# Editing a minibinder against a SiaC family protein

The target is a SiaC family regulatory phosphoprotein domain-containing protein from Bacteroidota.

Target sequence: MEDLYIEPTEISPKVKFDIKSKRFELSGISRPEDVVAFYDSVIFKIDSYINQVLKNESTIKNLSFDLVFDLNYINSASSKYILQILDLFKKILLKGAKVKCTWYYEDIDDQIFEDGEDLSDVIKMEFDFVERK

Starting binder: RRRKEMLEFLLNLQRATPEERERLLDSPEFRRVAADLKDDLEDNYAKGRHRARVVLQGDGGDRPRVEVEFTEDDVGDVDAMAEKIAAAIRAA

Predicted structure:
């Protein structure tokens, strides 16, 4: 399975899904003009990977995967897709994989911190909240 | 925390059995979620076309993607938005 990389723009985030290193990163600003078109390819790729991993049940418990969210702005439509990304990875978490989610925020940006808290609570996954300097 | 309530409802809808899904689609909470989606979409209306997508997860079989296209007029009418989404989900 090939990695996924999407360059950031002023209104859409960088996406970096590294299969070998077991890392997914979403960073920058998320208010795409067509949020469905932007996130469909990301969701499809993640769903394909998660289903592939679920077929290999004997190795899931040794799997470690890192999720990194380093966002400066998220509109409400984007937050729905971030929830779906988290839900996909939660499937392997529930099967015994280690899934570490790091949520970056800036001290002056209450909204990004609240977004992370809300997502963590809704999906019932613990996040590691890390302040950017 | 309106965004949190919307996210909770959408997650419940995504995970629902067919019977639970019908109750959720007929609920006043669904109309409120449609109103919250309206607020998000208004910022992106300059070009006149937007899609709301609901991804349904099956029991191991693939379900068709449900995509709904909204115009600016659709988003001005929350009940019409909700009915469009519900009809698309029921037809899939």
């Amino acid at each position: 399975m090939e990695d996924l990389y999407i360059e950031p723009t002023e209104i859409s985030p960088k996406v970096k899904f590294d299969i070998k290193s077991k890392r997914f990163e979403l960073s920058g600003i998320s208010r795409p003009e067509d949020v469905v078109a932007f996130y469909d390819s990301v969701i499809f790729k993640i769903d394909s990977y998660i289903n592939q991993v679920l077929k290999n049940e004997s190795t899931i418990k040794n799997l470690s995967f890192d999720l990194v969210f380093d966002l400066n702005y998220i509109n409400s439509a984007s937050s729905k897709y971030i929830l779906q990304i988290l839900d996909l990875f939660k499937k392997i978490l529930l099967k015994g994989a280690k899934v570490k989610c790091t949520w970056y925020y800036e001290d002056i940006d209450d909204q990004i911190f609240e977004d992370g808290e809300d997502l963590s609570d809704v999906i019932k996954m613990e996040f590691d909240f890390v302040e950017r300097k | 925390r309106r965004r949190k309530e919307m996210l909770e409802f959408l997650l419940n809808l995504q995970r629902a059995t067919p019977e639970e899904r019908e109750r959720l689609l007929d609920s006043p909470e669904f109309r409120r979620v449609a109103a919250d989606l309206k607020d998000d979409l208004e910022d992106n209306y300059a070009k006149g076309r937007h899609r709301a997508r609901v991804v349904l997860q099956g029991d191991g079989g693939d379900r068709p993607r449900v995509e709904v296209e909204f115009t600016e007029d659709d988003v001005g009418d929350v009940d019409a938005m909700a009915e469009k989404i519900a009809a698309a989900i029921r037809a899939a």

All structures and binding effects described here are computed predictions, not experimental measurements.

## M6L/H50T

Binder M6 grazes target S76 and S79, while H50 makes no lasting contact. When M6L/H50T is introduced, predicted binding declines, so the starting design remains the baseline.

Neither new residue engages the target, and binder L7 and L11 lose contact with target K80 and I123, respectively. The first helix may sit less snugly.

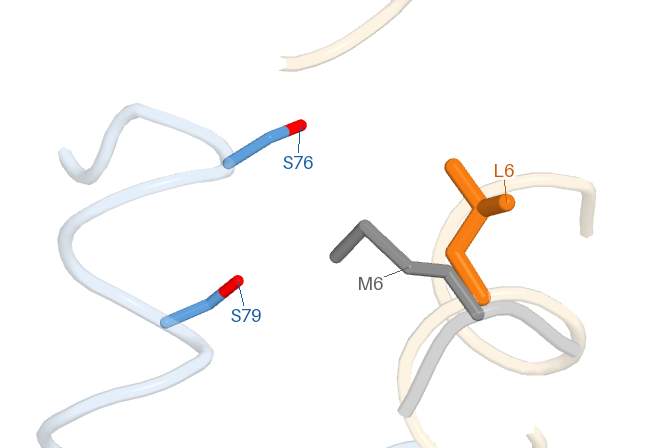
M6L beside target S76 and S79, with the old side chain gray, the new one orange and target residues blue. These views use one predicted model apiece and draw its polar contacts as dashes; some don't hold up in repeat predictions, and the text doesn't count them.

## R1Q/Q14E

Binder R1 brushes target E114 and D118, and Q14 hydrogen-bonds to target D87. If R1Q/Q14E is introduced, the predicted verdict is essentially no change. The baseline stays.

Q1 still brushes E114, while E14 gives up the bond and only skims target Q84. That bond appears dispensable here.

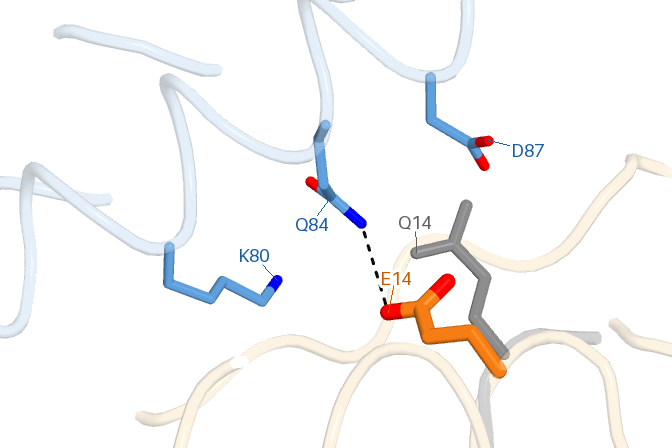
Q14E with target K80, Q84 and D87.

## L7M/N44D

Binder L7 rests against target K80, L83 and V122, and N44 lightly touches target P32 and E33. With L7M/N44D, predicted binding goes up, and this mutant becomes the baseline.

M7 trades V122 for target S79 and L119, while D44 sits clear. Flexible methionine plausibly suits this largely nonpolar patch, but either edit could be responsible.

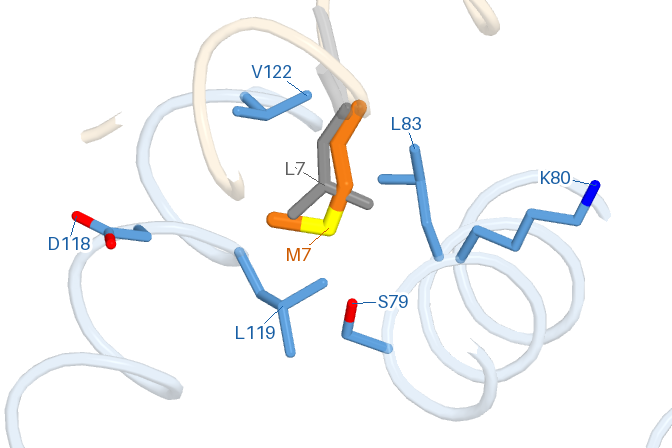
L7M with target S79, K80, L83, L119 and V122.

## M7L/V54I

Binder M7 contacts target S79, K80, L83 and L119, whereas V54 is off the interface. M7L/V54I has little effect on predicted binding and is not kept.

L7 exchanges L119 for target V122, and I54 stays uninvolved. Leucine and methionine seem about equally suitable.

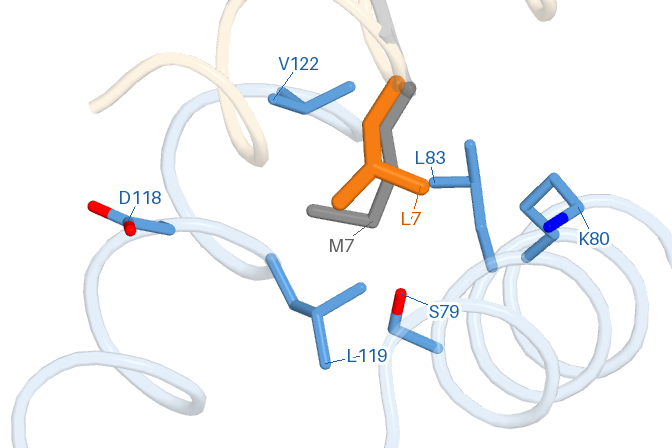
M7L with target S79, K80, L83, L119 and V122.

## K4Q/L11I/R15M

Binder K4 lies against target D118, D121 and V122, forming a salt bridge with D121. L11 contacts target L83 and D87, and R15 pairs with D87 near target K90. K4Q/L11I/R15M: a far worse predicted binder, leaving the baseline unchanged.

The mutant cannot be placed reliably on the target. Removing two salt-bridging charges while reshaping a nonpolar contact probably costs too much.

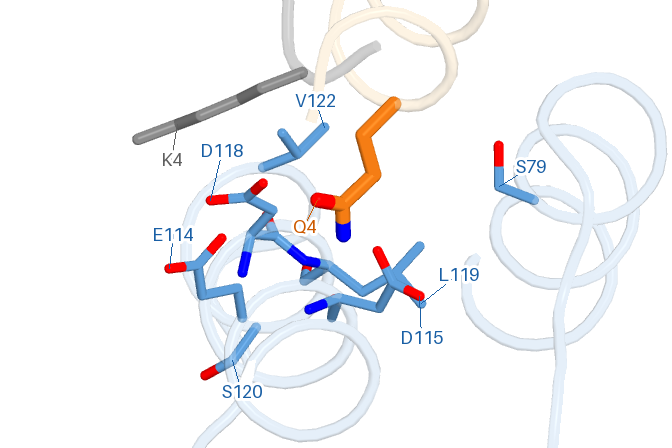
K4Q, with the mutant laid onto the earlier design's pose, near target D115, D118 and V122.

## M7L/A46N

Binder M7 still occupies the patch around target L83 and L119, and A46 has no regular partner. When M7L/A46N enters the baseline, predicted binding improves. Both edits are carried forward.

L7 again reaches target V122, as binder L11 now does, while N46 stays off the target. Since M7L changed little alongside V54I, A46N may help indirectly through its loop, though the contacts do not show how.

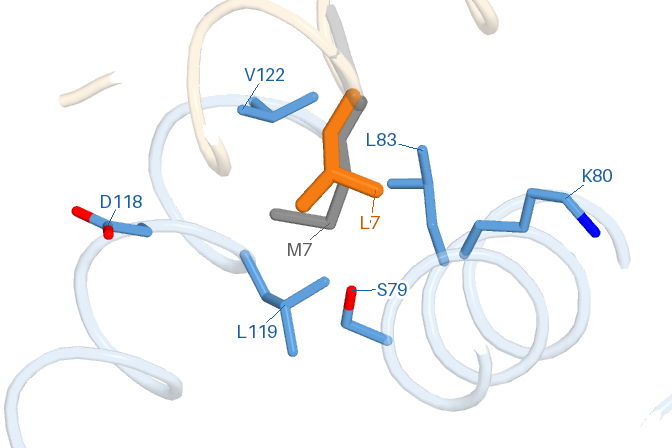
M7L among target S79, K80, L83, L119 and V122.

## M6E/R15Y/R53E

Binder M6 grazes target S76, R15 pairs with target D87 near K90, and R53 pairs with target D34 while touching V36. If M6E/R15Y/R53E is introduced, the computed verdict is improvement, making this the baseline.

E6 forms a salt bridge with target K80. Y15 hydrogen-bonds to target D87 and K91, and no longer puts a positive charge near K90. E53 bonds to target Y81, despite lying near the target's acidic D40, and binder R51 takes over the D34 salt bridge. Better polar matching is a likely reason, though no single edit can be credited.

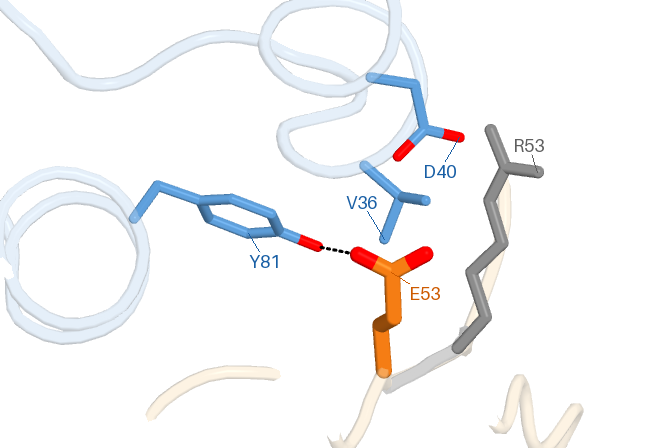
R53E, with the old binder laid onto the new pose, beside target V36, D40 and Y81.

## L11F/K47E

Binder L11 lightly touches target L83, D87, V122 and I123, and K47 skims target E33. With L11F/K47E, predicted binding goes down, so the baseline stands.

F11 presses more fully against those four residues, but binder L7 loses target L119, and E47 makes no lasting contact. The ring may displace its neighbor, or glutamate may be unwelcome near E33.

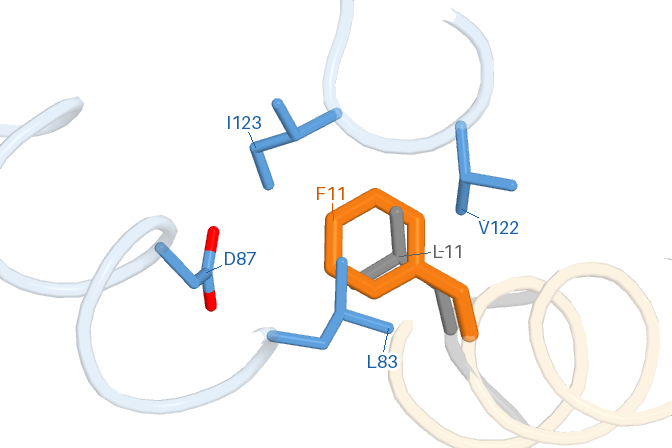
L11F with target L83, D87, V122 and I123.

## E6I/E53D

Binder E6 pairs with target K80, while E53 touches target V36 and bonds to Y81 near target D40. E6I/E53D greatly weakens predicted binding and is dropped.

I6 leaves the interface. The shorter D53 keeps Y81 and adds a backbone-mediated bond with K80, but binder Q57 and R63 lose their bonds to target K91 and Q84. The missing salt bridge and a shifted sheet probably both matter.

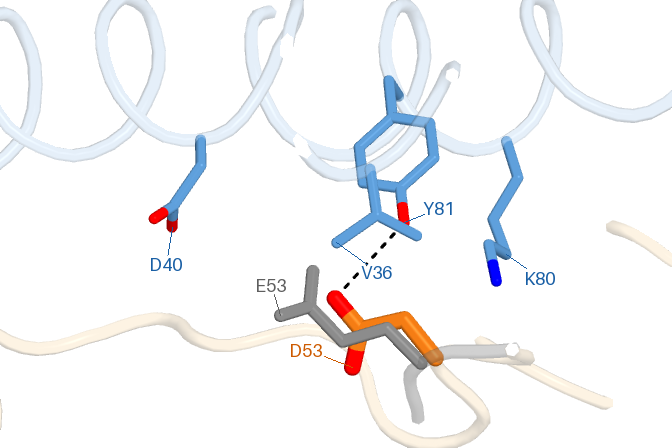
E53D with target V36, D40, K80 and Y81.

## K4E/L10F

Binder K4 contacts target D118 and V122 and pairs with D121, while L10 leans on target K80. K4E/L10F: a worse binder by prediction, so the baseline holds.

F10 retains the K80 contact, but E4 brings negative charge beside both aspartates, and binder Y15 loses its bond to target K91. Repulsion replacing attraction is the likeliest explanation.

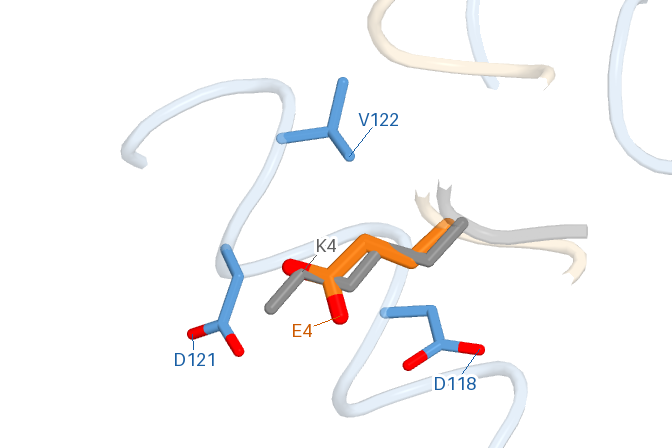
K4E with target D118, D121 and V122.

## R49D/P64K

Binder R49 just reaches target D34, and P64 is away from the interface. When R49D/P64K is introduced, predicted binding improves, giving a new baseline.

Neither new side chain holds onto the target, but binder K47 and G48 gain backbone-to-backbone hydrogen bonds with target E33. The edits may let this loop settle closer, or replacing proline may regularize the second strand.

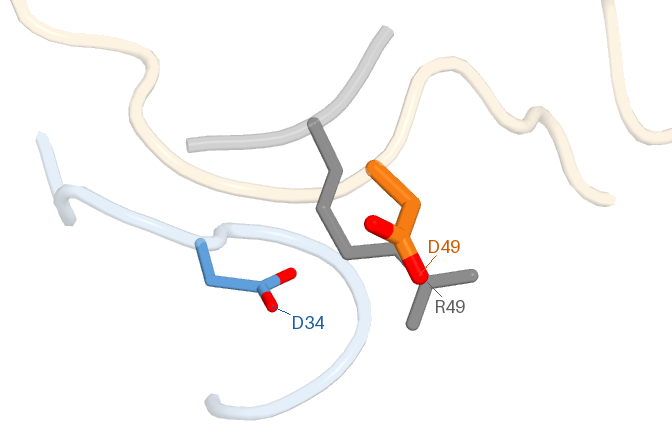
R49D with target D34.

## R1L/R51Y

Binder R1 now forms salt bridges with target E114, D115 and D118, while R51 pairs with target D34 and touches V36. If R1L/R51Y is introduced, the predicted verdict is impairment. The baseline is retained.

L1 only grazes E114 and D118, and Y51 keeps just V36. Lost charge pairing probably explains this. Because R1 was replaced earlier at little cost, before it made these bridges, its value may depend on context.

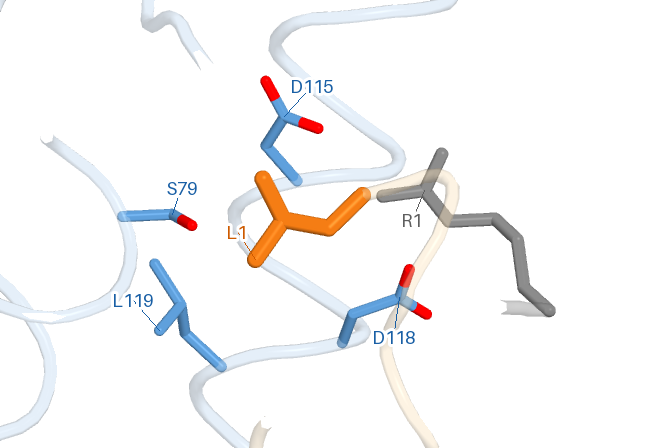
R1L, with the old binder laid onto the new pose, near target S79, D115, D118 and L119.

## K4V/L11G

Binder K4 spans target D118, D121 and V122, and L11 covers target V122 and I123. With K4V/L11G, predicted binding falls sharply, and the mutant is discarded.

No dependable bound arrangement emerges. Valine cannot form the D121 salt bridge, while glycine removes nonpolar surface and tends to destabilize helices, so both plausibly contribute.

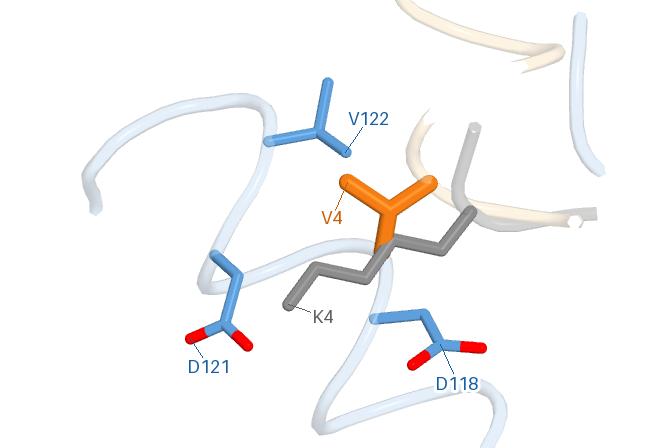
K4V with target D118, D121 and V122.

## K4R/Y15R/Y45F

Binder K4 pairs with target D121 and touches D118 and V122, Y15 bonds to target D87 and K91, and Y45 rests on target I11 and R31. K4R/Y15R/Y45F strongly weakens predicted binding, so the baseline continues.

R4 keeps its salt bridge but loses V122, and R15 engages only D87. F45 disengages, and the loop's backbone bonds to target E33 vanish. These conservative-looking changes at positions 4 and 45 may disturb the fit, compounding the loss of Y15.

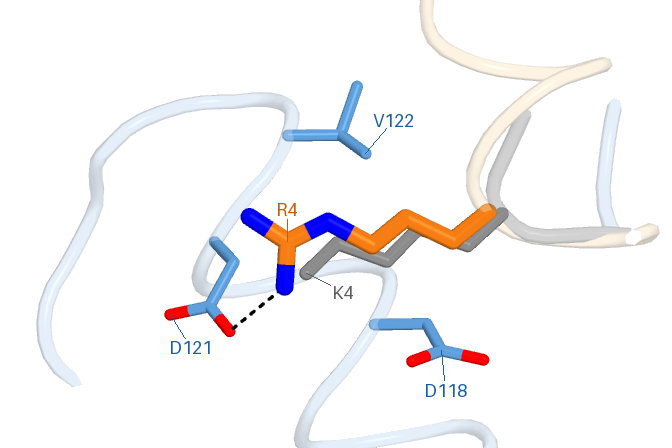
K4R with target D118, D121 and V122.

## L7H/Q14M/Y15F

Binder L7 nestles among target K80, L83, L119 and V122. Q14 bonds to target Q84 and D87, and Y15 to D87 and K91. L7H/Q14M/Y15F: a much worse predicted binder, which is not adopted.

Its position on the target is uncertain. Polar histidine probably suits the nonpolar patch poorly, and methionine and phenylalanine lack the groups that made those hydrogen bonds.

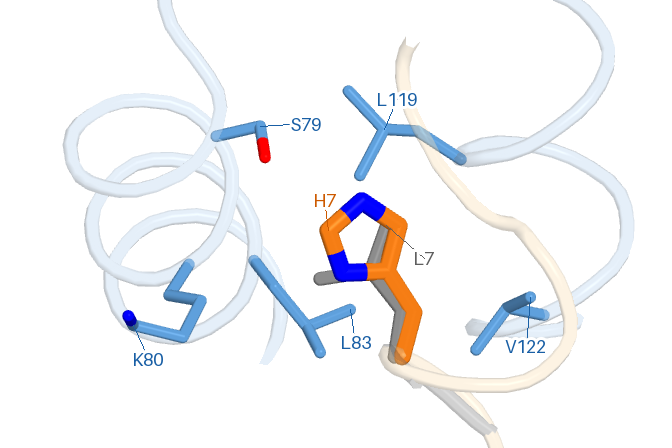
L7H with target S79, K80, L83, L119 and V122.

## L7Y/R63Y

Binder L7 fills that same patch, and R63 hydrogen-bonds to target Q84. When L7Y/R63Y is introduced, predicted binding declines steeply, and the baseline stays.

Y7 bonds to target S79 and reaches D118 but loses K80, while Y63 switches to target K91. Binder R1 loses its D118 salt bridge, and R3 its bond to target I74's backbone. Despite the new contacts, the bulky ring may push the helix out of place.

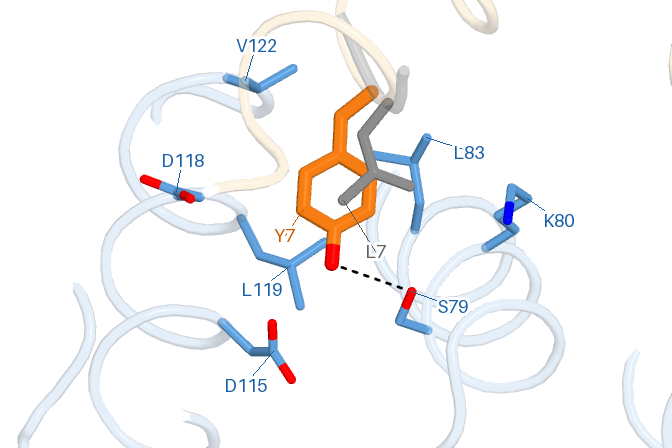
L7Y with target S79, K80, L83, D118, L119 and V122.

## What the predictions favor

The best design is the baseline reached with R49D/P64K. It carries M6E/R15Y/N44D/A46N/R49D/R53E/P64K and is predicted to bind far better than the start, with a confidently modelled interface.

Final binder: RRRKEELEFLLNLQYATPEERERLLDSPEFRRVAADLKDDLEDDYNKGDHRAEVVLQGDGGDRKRVEVEFTEDDVGDVDAMAEKIAAAIRAA

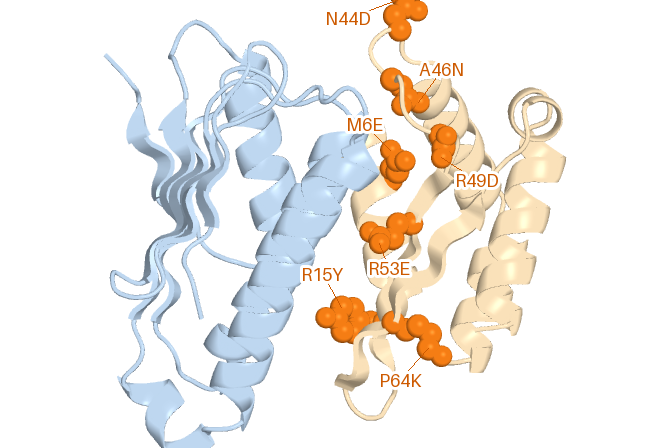
The final complex, with the target pale blue, the binder pale orange and side chains that differ from the start as orange spheres.

Because edits came in groups, individual preferences are inferences. The predictions favor leucine or methionine at binder position 7 and leucine at 11, covering target L83, L119, V122 and I123. Around them, binder R1, R3 and especially K4 offer positive charge to the target's acidic stretch from E114 to D121. Binder E6 complements target K80, and Y15 links target D87 and K91.

Elsewhere, the favored binder has Y45 against target I11 and R31, a loop backbone bonded to target E33, R51 paired with target D34, and E53 reaching target Y81.

The changes to avoid are rings at binder positions 7 and 11, glycine at 11, and replacements for K4. Mutants that remove either tyrosine's hydroxyl also fare poorly in the predictions, even when the ring remains.